Target, a DUF1844 domain-containing protein from a Planctomycetota bacterium: MSDTVPPATFLNFLSGLASQALMQFGEIPSPITGERAVNPAYARYTVQLLEVLAQKTAGNRSPEEETYLMAMLTDLRSRLELLPPAERP

Starting nanobody, numbered sequentially along its chain: QVQLQESGGGLVQAGGSLRLSCAASGRDFSNNPVGWYRQAPGKERELVATITFFGYTAYADSVRGRFTIARDNAKNTVYLQMNSLNPEDTAVYYCNAYILNVEEGKIERYWGQGTQVTVSS

Predicted structure:
């Protein structure tokens, strides 16, 4: 049953962050509550982490990693623009 | 074009077991979020189990301890092992996955057609 742990690759790490972002965008239910909820501040933070990773790994990504990361960021950035306004007082 | 296909459903007596499979064609969905859902007649589709790329799993309370979700990346397949089945588990079971469409830069949600599970008393 240990095969449920994915190999430690950059692509798998990026997929994990994308999954976390999707959960924070309300697309995937929380594994704790089983319910969907939008968490705009955390969704923005997770996309910002991906941007930091893009910056810190520039010039050190395979063509597959480059294509995957850029497409993923394209999707997640567009989702940020569609979010309801952050919790504003 | 990604298509998800469930299989392994059927008729089983209460207390029995079934293993459902969800396979993708056209795309490797290893390490993508995958969920199993079910819909009984007259009810809304409900979450049964999920597995994420880090191996986090979650289960509906009604199936915890009886169902196990697992991934076999070599076969590009996600399984739902269902043990100790009871008539309340009767439903059409669906898998879904979130998969990045790299050409369009979009993460898309895909559903299979469903597989019928019927548990007789």
């Amino acid at each position: 049953m240990s095969d449920t742990v994915p190999p430690a690759t950059f692509l798998n790490f990026l997929s994990g962050l994308a999954s976390q972002a999707l959960m924070q965008f309300g697309e995937i239910p929380s594994p704790i509550t089983g319910e969907r909820a939008v968490n705009p501040a955390y969704a923005r933070y997770t996309v910002q982490l991906l941007e930091v990773l893009a910056q810190k790994t520039a010039g050190n990504r395979s063509p597959e990693e480059e294509t995957y990361l850029m497409a993923m960021l394209t999707d997640l950035r567009s989702r940020l623009e569609l979010l309801p306004p952050a919790e504003r007082p | 074009q990604v298509q998800l296909q469930e299989s392994g459903g059927g008729l089983v007596q209460a207390g029995g077991s079934l293993r459902l499979s969800c396979a993708a064609s056209g795309r490797d969905f290893s390490n993508n979020p995958v969920g199993w859902y079910r819909q009984a007649p007259g009810k809304e589709r409900e979450l049964v189990a999920t597995i994420t790329f880090f191996g986090y799993t979650a289960y509906a309370d009604s199936v915890r301890g009886r169902f196990t979700i697992a991934r076999d990346n070599a076969k590009n397949t996600v399984y739902l092992q269902m043990n100790s089945l009871n008539p309340e588990d009767t439903a059409v079971y669906y898998c879904n996955a979130y998969i990045l469409n790299v050409e369009e830069g979009k993460i898309e949600r895909y559903w299979g057609q469903g597989t019928q599970v019927t548990v007789s008393s």

All structures and outcomes here are computed predictions, and none has been measured.

## Candidate 1

Suppose the binder receives Phe29→Leu + Thr50→Tyr. What happens to binding?

Prediction: Binding increases, and both mutations are kept. In CDR2, Thr50 has no stable contact, whereas the longer tyrosine reaches target loop residues Ile28 and Pro29. Position 29 in CDR1 stays off the target with either side chain. Aromatic packing is a plausible explanation, though neither mutation is tested alone.

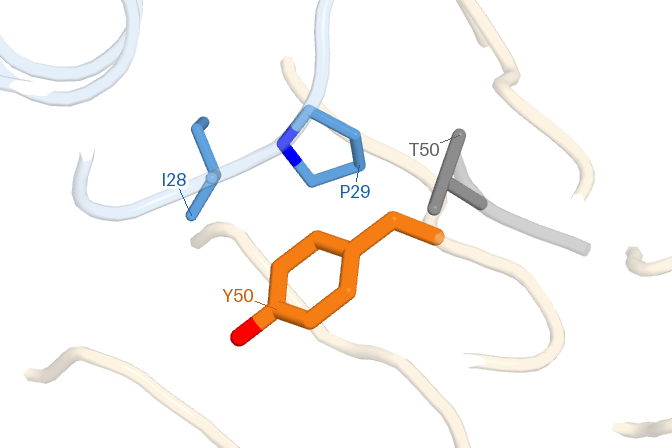
Thr50→Tyr beside target Ile28 and Pro29, with the old side chain gray, the new one orange and target residues blue. Only one of the repeated predictions is pictured each time, with dashes for its possible hydrogen bonds; the text counts only contacts that most of the models share.

## Candidate 2

Is the binder worse after Phe54→Ser than the best design so far?

Prediction: No, it binds about the same. Phe54 in CDR2 rests against target Pro6, and serine loses that contact, suggesting that it contributes little. Phenylalanine stays.

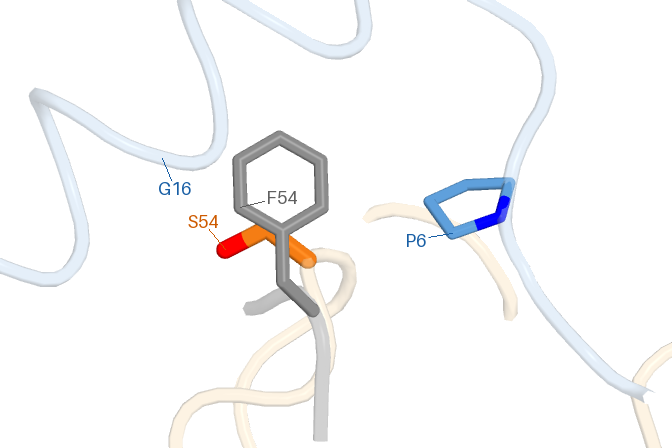
Phe54→Ser with target Pro6 and Gly16.

## Candidate 3

True or false: the Pro33→Phe + Gly105→Ser variant binds less tightly than the best design so far.

Prediction: False; it binds more tightly, and both mutations carry forward. In CDR1, Phe33 keeps proline's contact with target Ile28 but not Ser19. In CDR3, Ser105 trades glycine's backbone hydrogen bond with target Asp75 for packing against helix residues Ala71 and Thr74. Binder Tyr50 also gains target Pro31. A closer fit may be responsible, but the mutations' shares cannot be separated.

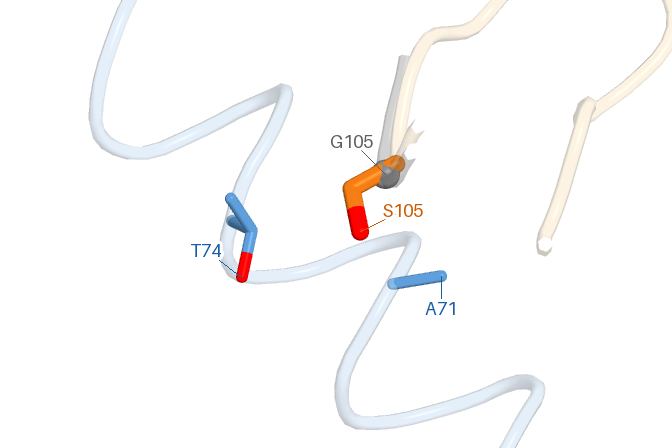
Gly105→Ser with target Ala71 and Thr74.

## Candidate 4

How does binding respond to Gly55→Pro + Tyr98→Arg?

Prediction: Binding decreases, so the pair is dropped. Tyr98 in CDR3 lies against target Leu22, Glu27 and Ile28, hydrogen bonding to Glu27's backbone and side chain. Arginine keeps Leu22 and the backbone bond and forms a salt bridge with Glu27, but loses packing on Glu27 and Ile28 and brings positive charge near target Arg36. Those costs may outweigh the bridge. Proline, which stiffens CDR2 and loses glycine's faint contact with target Asp3, could also contribute.

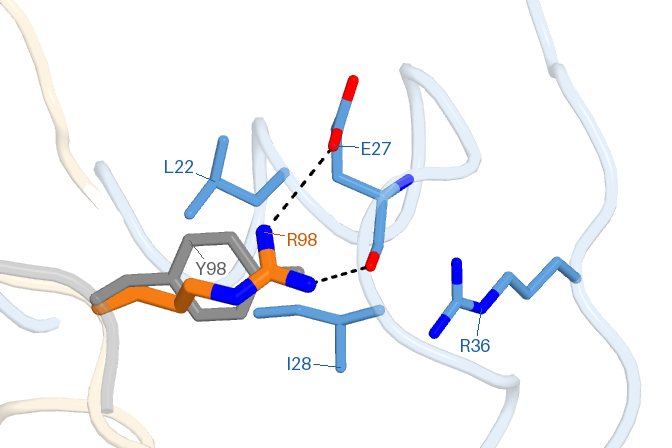
Tyr98→Arg with target Leu22, Glu27, Ile28 and Arg36.

## Candidate 5

Does Phe53→Gln + Val102→Asn make a worse binder than the best design so far?

Prediction: Yes, it binds far worse, and neither mutation is kept. Beforehand, Phe53 in CDR2 grazes target Pro6, while Val102 in CDR3 sits against target Thr67, Tyr68 and Ala71. The variant cannot be placed reliably, so its contacts are unknown. Replacing hydrophobic side chains with polar amides may be costly at either site.

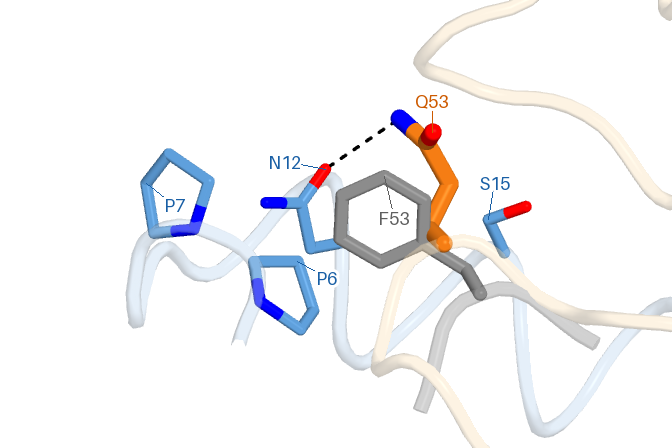
Phe53→Gln with target Pro6, Pro7, Asn12 and Ser15.

## Candidate 6

True or false: Val102→Ala binds less tightly than the best design so far.

Prediction: True, it binds less tightly. Valine's branched side chain fits against Thr67, Tyr68 and Ala71 on the target helix; alanine only brushes Thr67 and Ala71. It is probably too small to cover this patch, and valine stays.

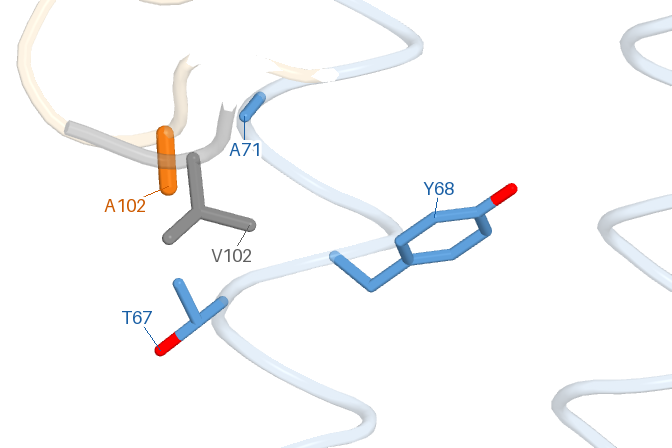
Val102→Ala with target Thr67, Tyr68 and Ala71.

## Candidate 7

Suppose Tyr98→Ile is introduced. What happens to binding?

Prediction: Binding decreases, and tyrosine stays. Isoleucine retains target Ile28 but loses Leu22 and the packing and hydrogen bonds with Glu27. Binder Phe53 gains target Ser15, and binder Arg109 bonds to Glu27's backbone, apparently without compensating. Hydrophobicity alone seems insufficient where tyrosine offers reach and a hydroxyl.

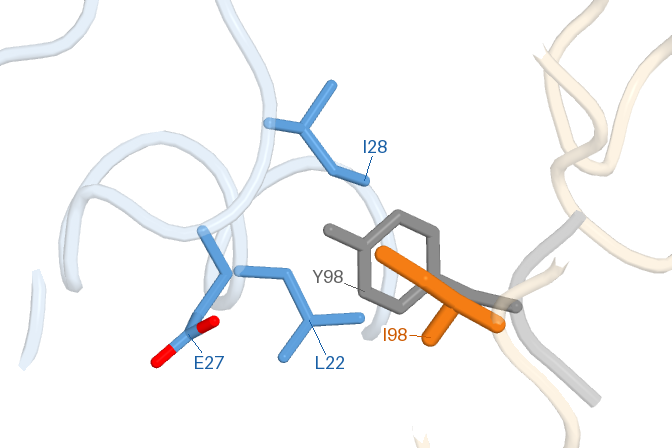
Tyr98→Ile with target Leu22, Glu27 and Ile28.

## Candidate 8

Is the binder worse after Phe54→Met + Ser105→Tyr than the best design so far?

Prediction: Yes, it binds far worse, and the pair is discarded. Phe54 lightly touches target Pro6 and Phe13, and Ser105 nestles against target Ala71 and Thr74. No dependable pose emerges for the variant. Since position 54 tolerates serine, a bulky tyrosine crowding the helix at 105 is a reasonable but unproven suspect.

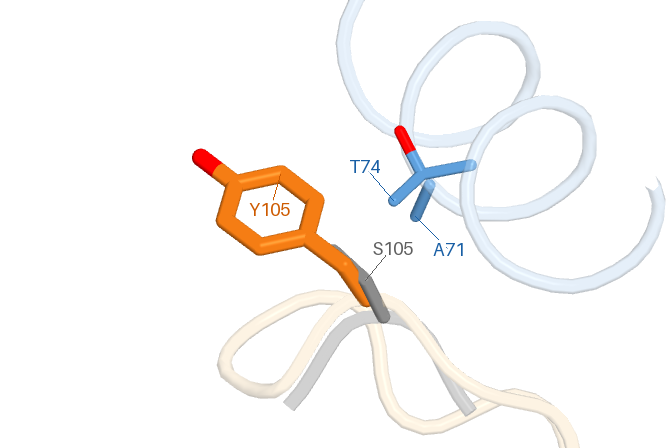
Ser105→Tyr with target Ala71 and Thr74.

## Candidate 9

True or false: Phe54→Tyr binds less tightly than the best design so far.

Prediction: False; it binds more tightly, and Tyr54 carries forward. With or without the added hydroxyl, the ring only skims target Pro6 and Phe13, so its own contacts do not explain the gain. Binder Ser30 now meets target Pro6, which may reflect a small adjustment of CDR1.

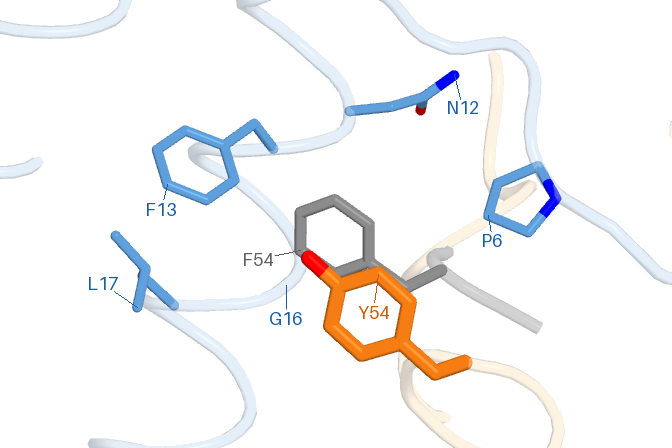
Phe54→Tyr with target Pro6, Asn12, Phe13, Gly16 and Leu17.

## Candidate 10

What does Tyr56→Asp + Val102→Ala do to binding?

Prediction: Binding decreases sharply, so neither mutation stays. Tyr56 in CDR2 lies against target Pro31, a contact the short, charged aspartate loses. Ala102 gives up valine's packing on target Thr67 and Tyr68, merely grazing Thr67 and Ala71.

Binder Ser30 and Asn31 leave target Pro6, Asn31's hydrogen bond moves from target Asn12 to Ser15, and binder Phe53 gains target Asn12 and Phe13. Alanine alone costs less in candidate 6, on an earlier design, so aspartate probably adds to the loss.

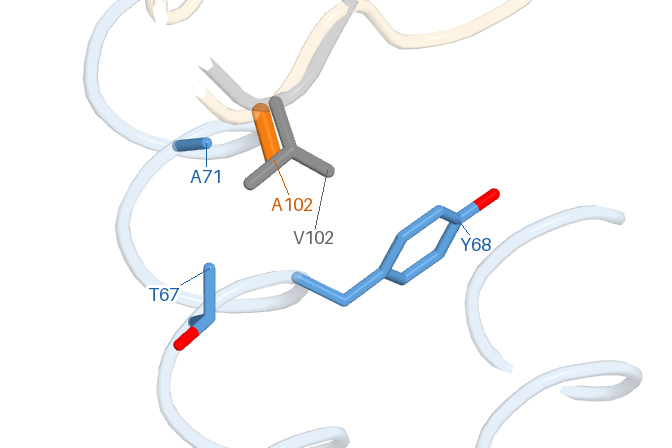
Val102→Ala with target Thr67, Tyr68 and Ala71.

## Candidate 11

Does Asn32→Leu make a worse binder than the best design so far?

Prediction: Yes, it binds worse, and asparagine stays. Asn32 in CDR1 only brushes target Ser15 and Ser19. Leucine packs against target Ser15, Ala18 and Leu22, and its backbone hydrogen bonds to Ser19. Binder Phe53 and Tyr54 gain helix contacts too.

However, binder Ser30 and Asn31 lose target Pro6, and Asn31 loses its bond to target Asn12. Leucine's local fit may come at the expense of its neighbors' positioning.

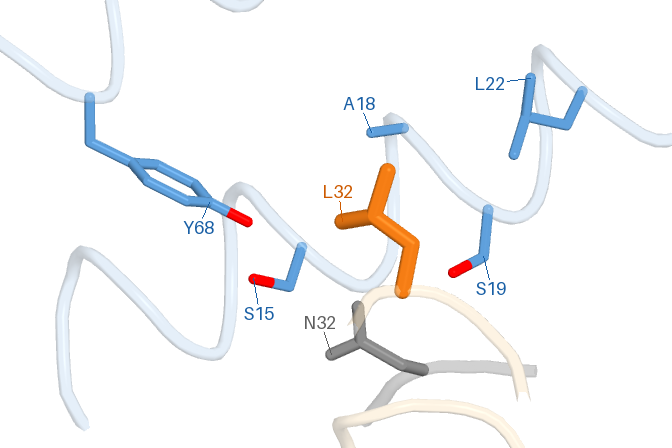
Asn32→Leu with target Ser15, Ala18, Ser19, Leu22 and Tyr68.

## Candidate 12

True or false: Tyr98→Val + Ser105→Thr binds less tightly than the best design so far.

Prediction: True, it binds much less tightly and is set aside. Thr105 preserves serine's contacts with target Ala71 and Thr74. Val98 keeps target Ile28 but loses Leu22 and Glu27, whose backbone instead bonds to binder Arg109. CDR1 again loses its Pro6 packing and Asn31's bond to target Asn12. The resemblance to Tyr98→Ile points toward valine, although threonine is not cleared.

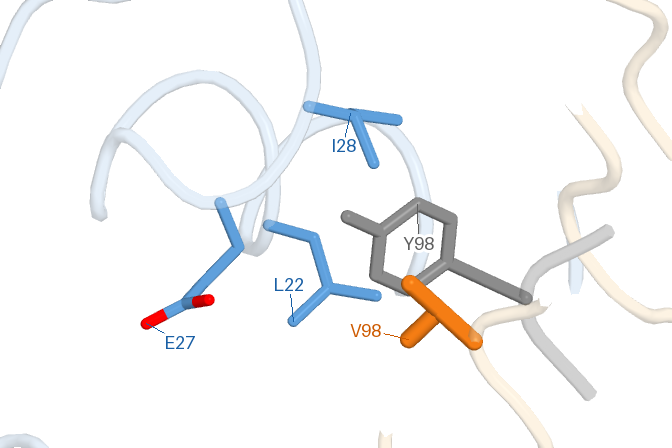
Tyr98→Val with target Leu22, Glu27 and Ile28.

## Candidate 13

Suppose the binder receives Asn101→Asp + Val102→Ala. What happens to binding?

Prediction: Binding falls steeply, and the pair is dropped. Position 101 in CDR3 has no lasting target contact before or after, while Ala102 again loosens the fit against target Thr67 and Tyr68. The binder shifts: Phe53 gains target Ser15, while CDR1 loses Pro6 and Asn31's bond to target Asn12. The added charge may compound alanine's cost, though aspartate's contacts do not show how.

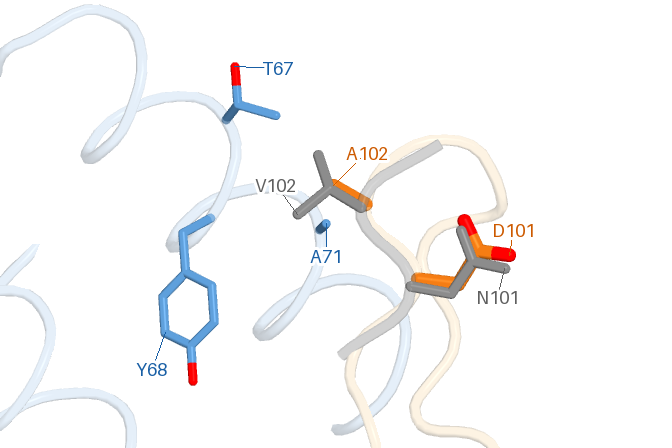
Asn101→Asp + Val102→Ala with target Thr67, Tyr68 and Ala71.

## Candidate 14

Is the binder worse after Lys106→Arg than the best design so far?

Prediction: No, it binds about the same. Either positively charged side chain at this CDR3 position makes only glancing contact with target Asp75, so the swap probably changes little. Lysine stays.

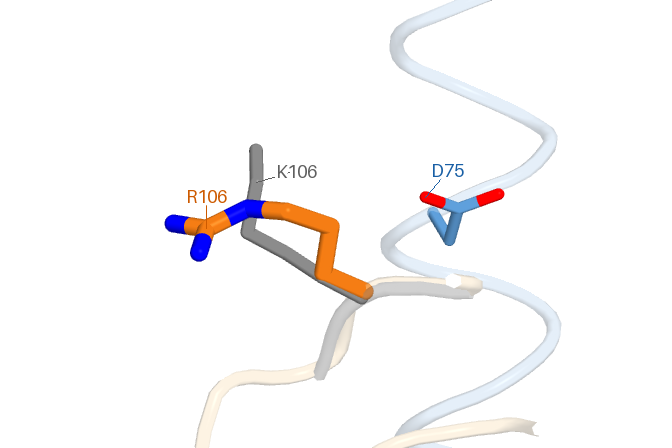
Lys106→Arg with target Asp75.

## Candidate 15

True or false: Asn31→Ile binds less tightly than the best design so far.

Prediction: True, it binds less tightly, and asparagine stays. Asn31 fits against target Pro6, Asn12 and Gly16 and hydrogen bonds to Asn12's backbone. Isoleucine, lacking the amide, holds none of these contacts.

Binder Ser30 also loses target Pro6, and framework Tyr37 and Asn73 lose hydrogen bonds to target Arg36 and Asp3, respectively. Tyr37 gains target Pro29 and binder Phe53 gains Asn12, apparently too little to replace a polar anchor.

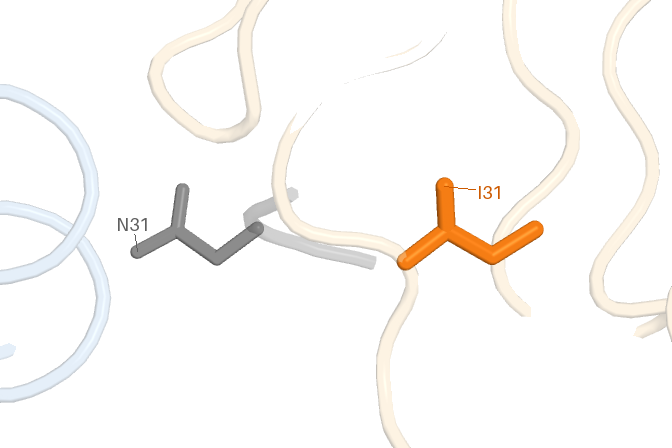
Asn31→Ile, with the old binder laid onto the new pose and no target residue close enough to draw.

## Candidate 16

How does binding respond to Tyr56→Trp?

Prediction: Binding stays put. Both aromatic side chains rest against target Pro31, and the larger one finds no additional partner. Either ring seems sufficient, and tyrosine is retained.

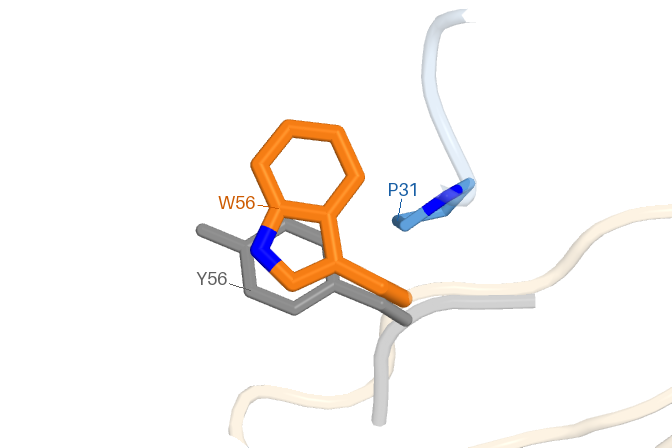
Tyr56→Trp with target Pro31.

## The best design overall

Candidate 9 carries Phe29→Leu + Pro33→Phe + Thr50→Tyr + Phe54→Tyr + Gly105→Ser. It is predicted to bind far better than the starting nanobody, with moderate confidence in its modelled interface.

Its sequence: QVQLQESGGGLVQAGGSLRLSCAASGRDLSNNFVGWYRQAPGKERELVAYITFYGYTAYADSVRGRFTIARDNAKNTVYLQMNSLNPEDTAVYYCNAYILNVEESKIERYWGQGTQVTVSS

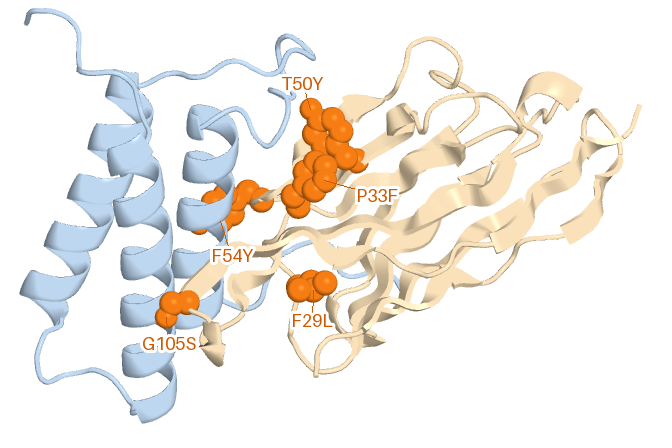
The final complex, with the target pale blue, the binder pale orange and side chains that differ from the start as orange spheres.

## What this target wants from a binder

The predictions favor aromatic side chains along the target's Glu27–Pro31 loop. Binder Tyr98 spans Leu22, Glu27 and Ile28 while supplying a hydrogen bond, and Tyr or Trp at 56 covers Pro31. Phe33 and Tyr50 also meet this loop, though each arrives with another mutation.

Against the target's Thr67–Arg79 helix, the favored design places hydrophobic Leu100, Val102 and Ile107 alongside small Ser105; positions 100 and 107 are never varied. Near target Pro6, Asn12 and Gly16, the predictions favor polar Asn31, with Asn32 beside it, Phe53 on the neighboring helix surface and tyrosine at 54.

They argue against Ile31, Leu32, Ile98 and Ala102. Evidence against Asp56, Arg98, Val98, Asp101, Tyr105 and polar amides at 53 or 102 comes only from paired mutations. Above all, they favor added packing that preserves the existing CDR1 and CDR3 contacts.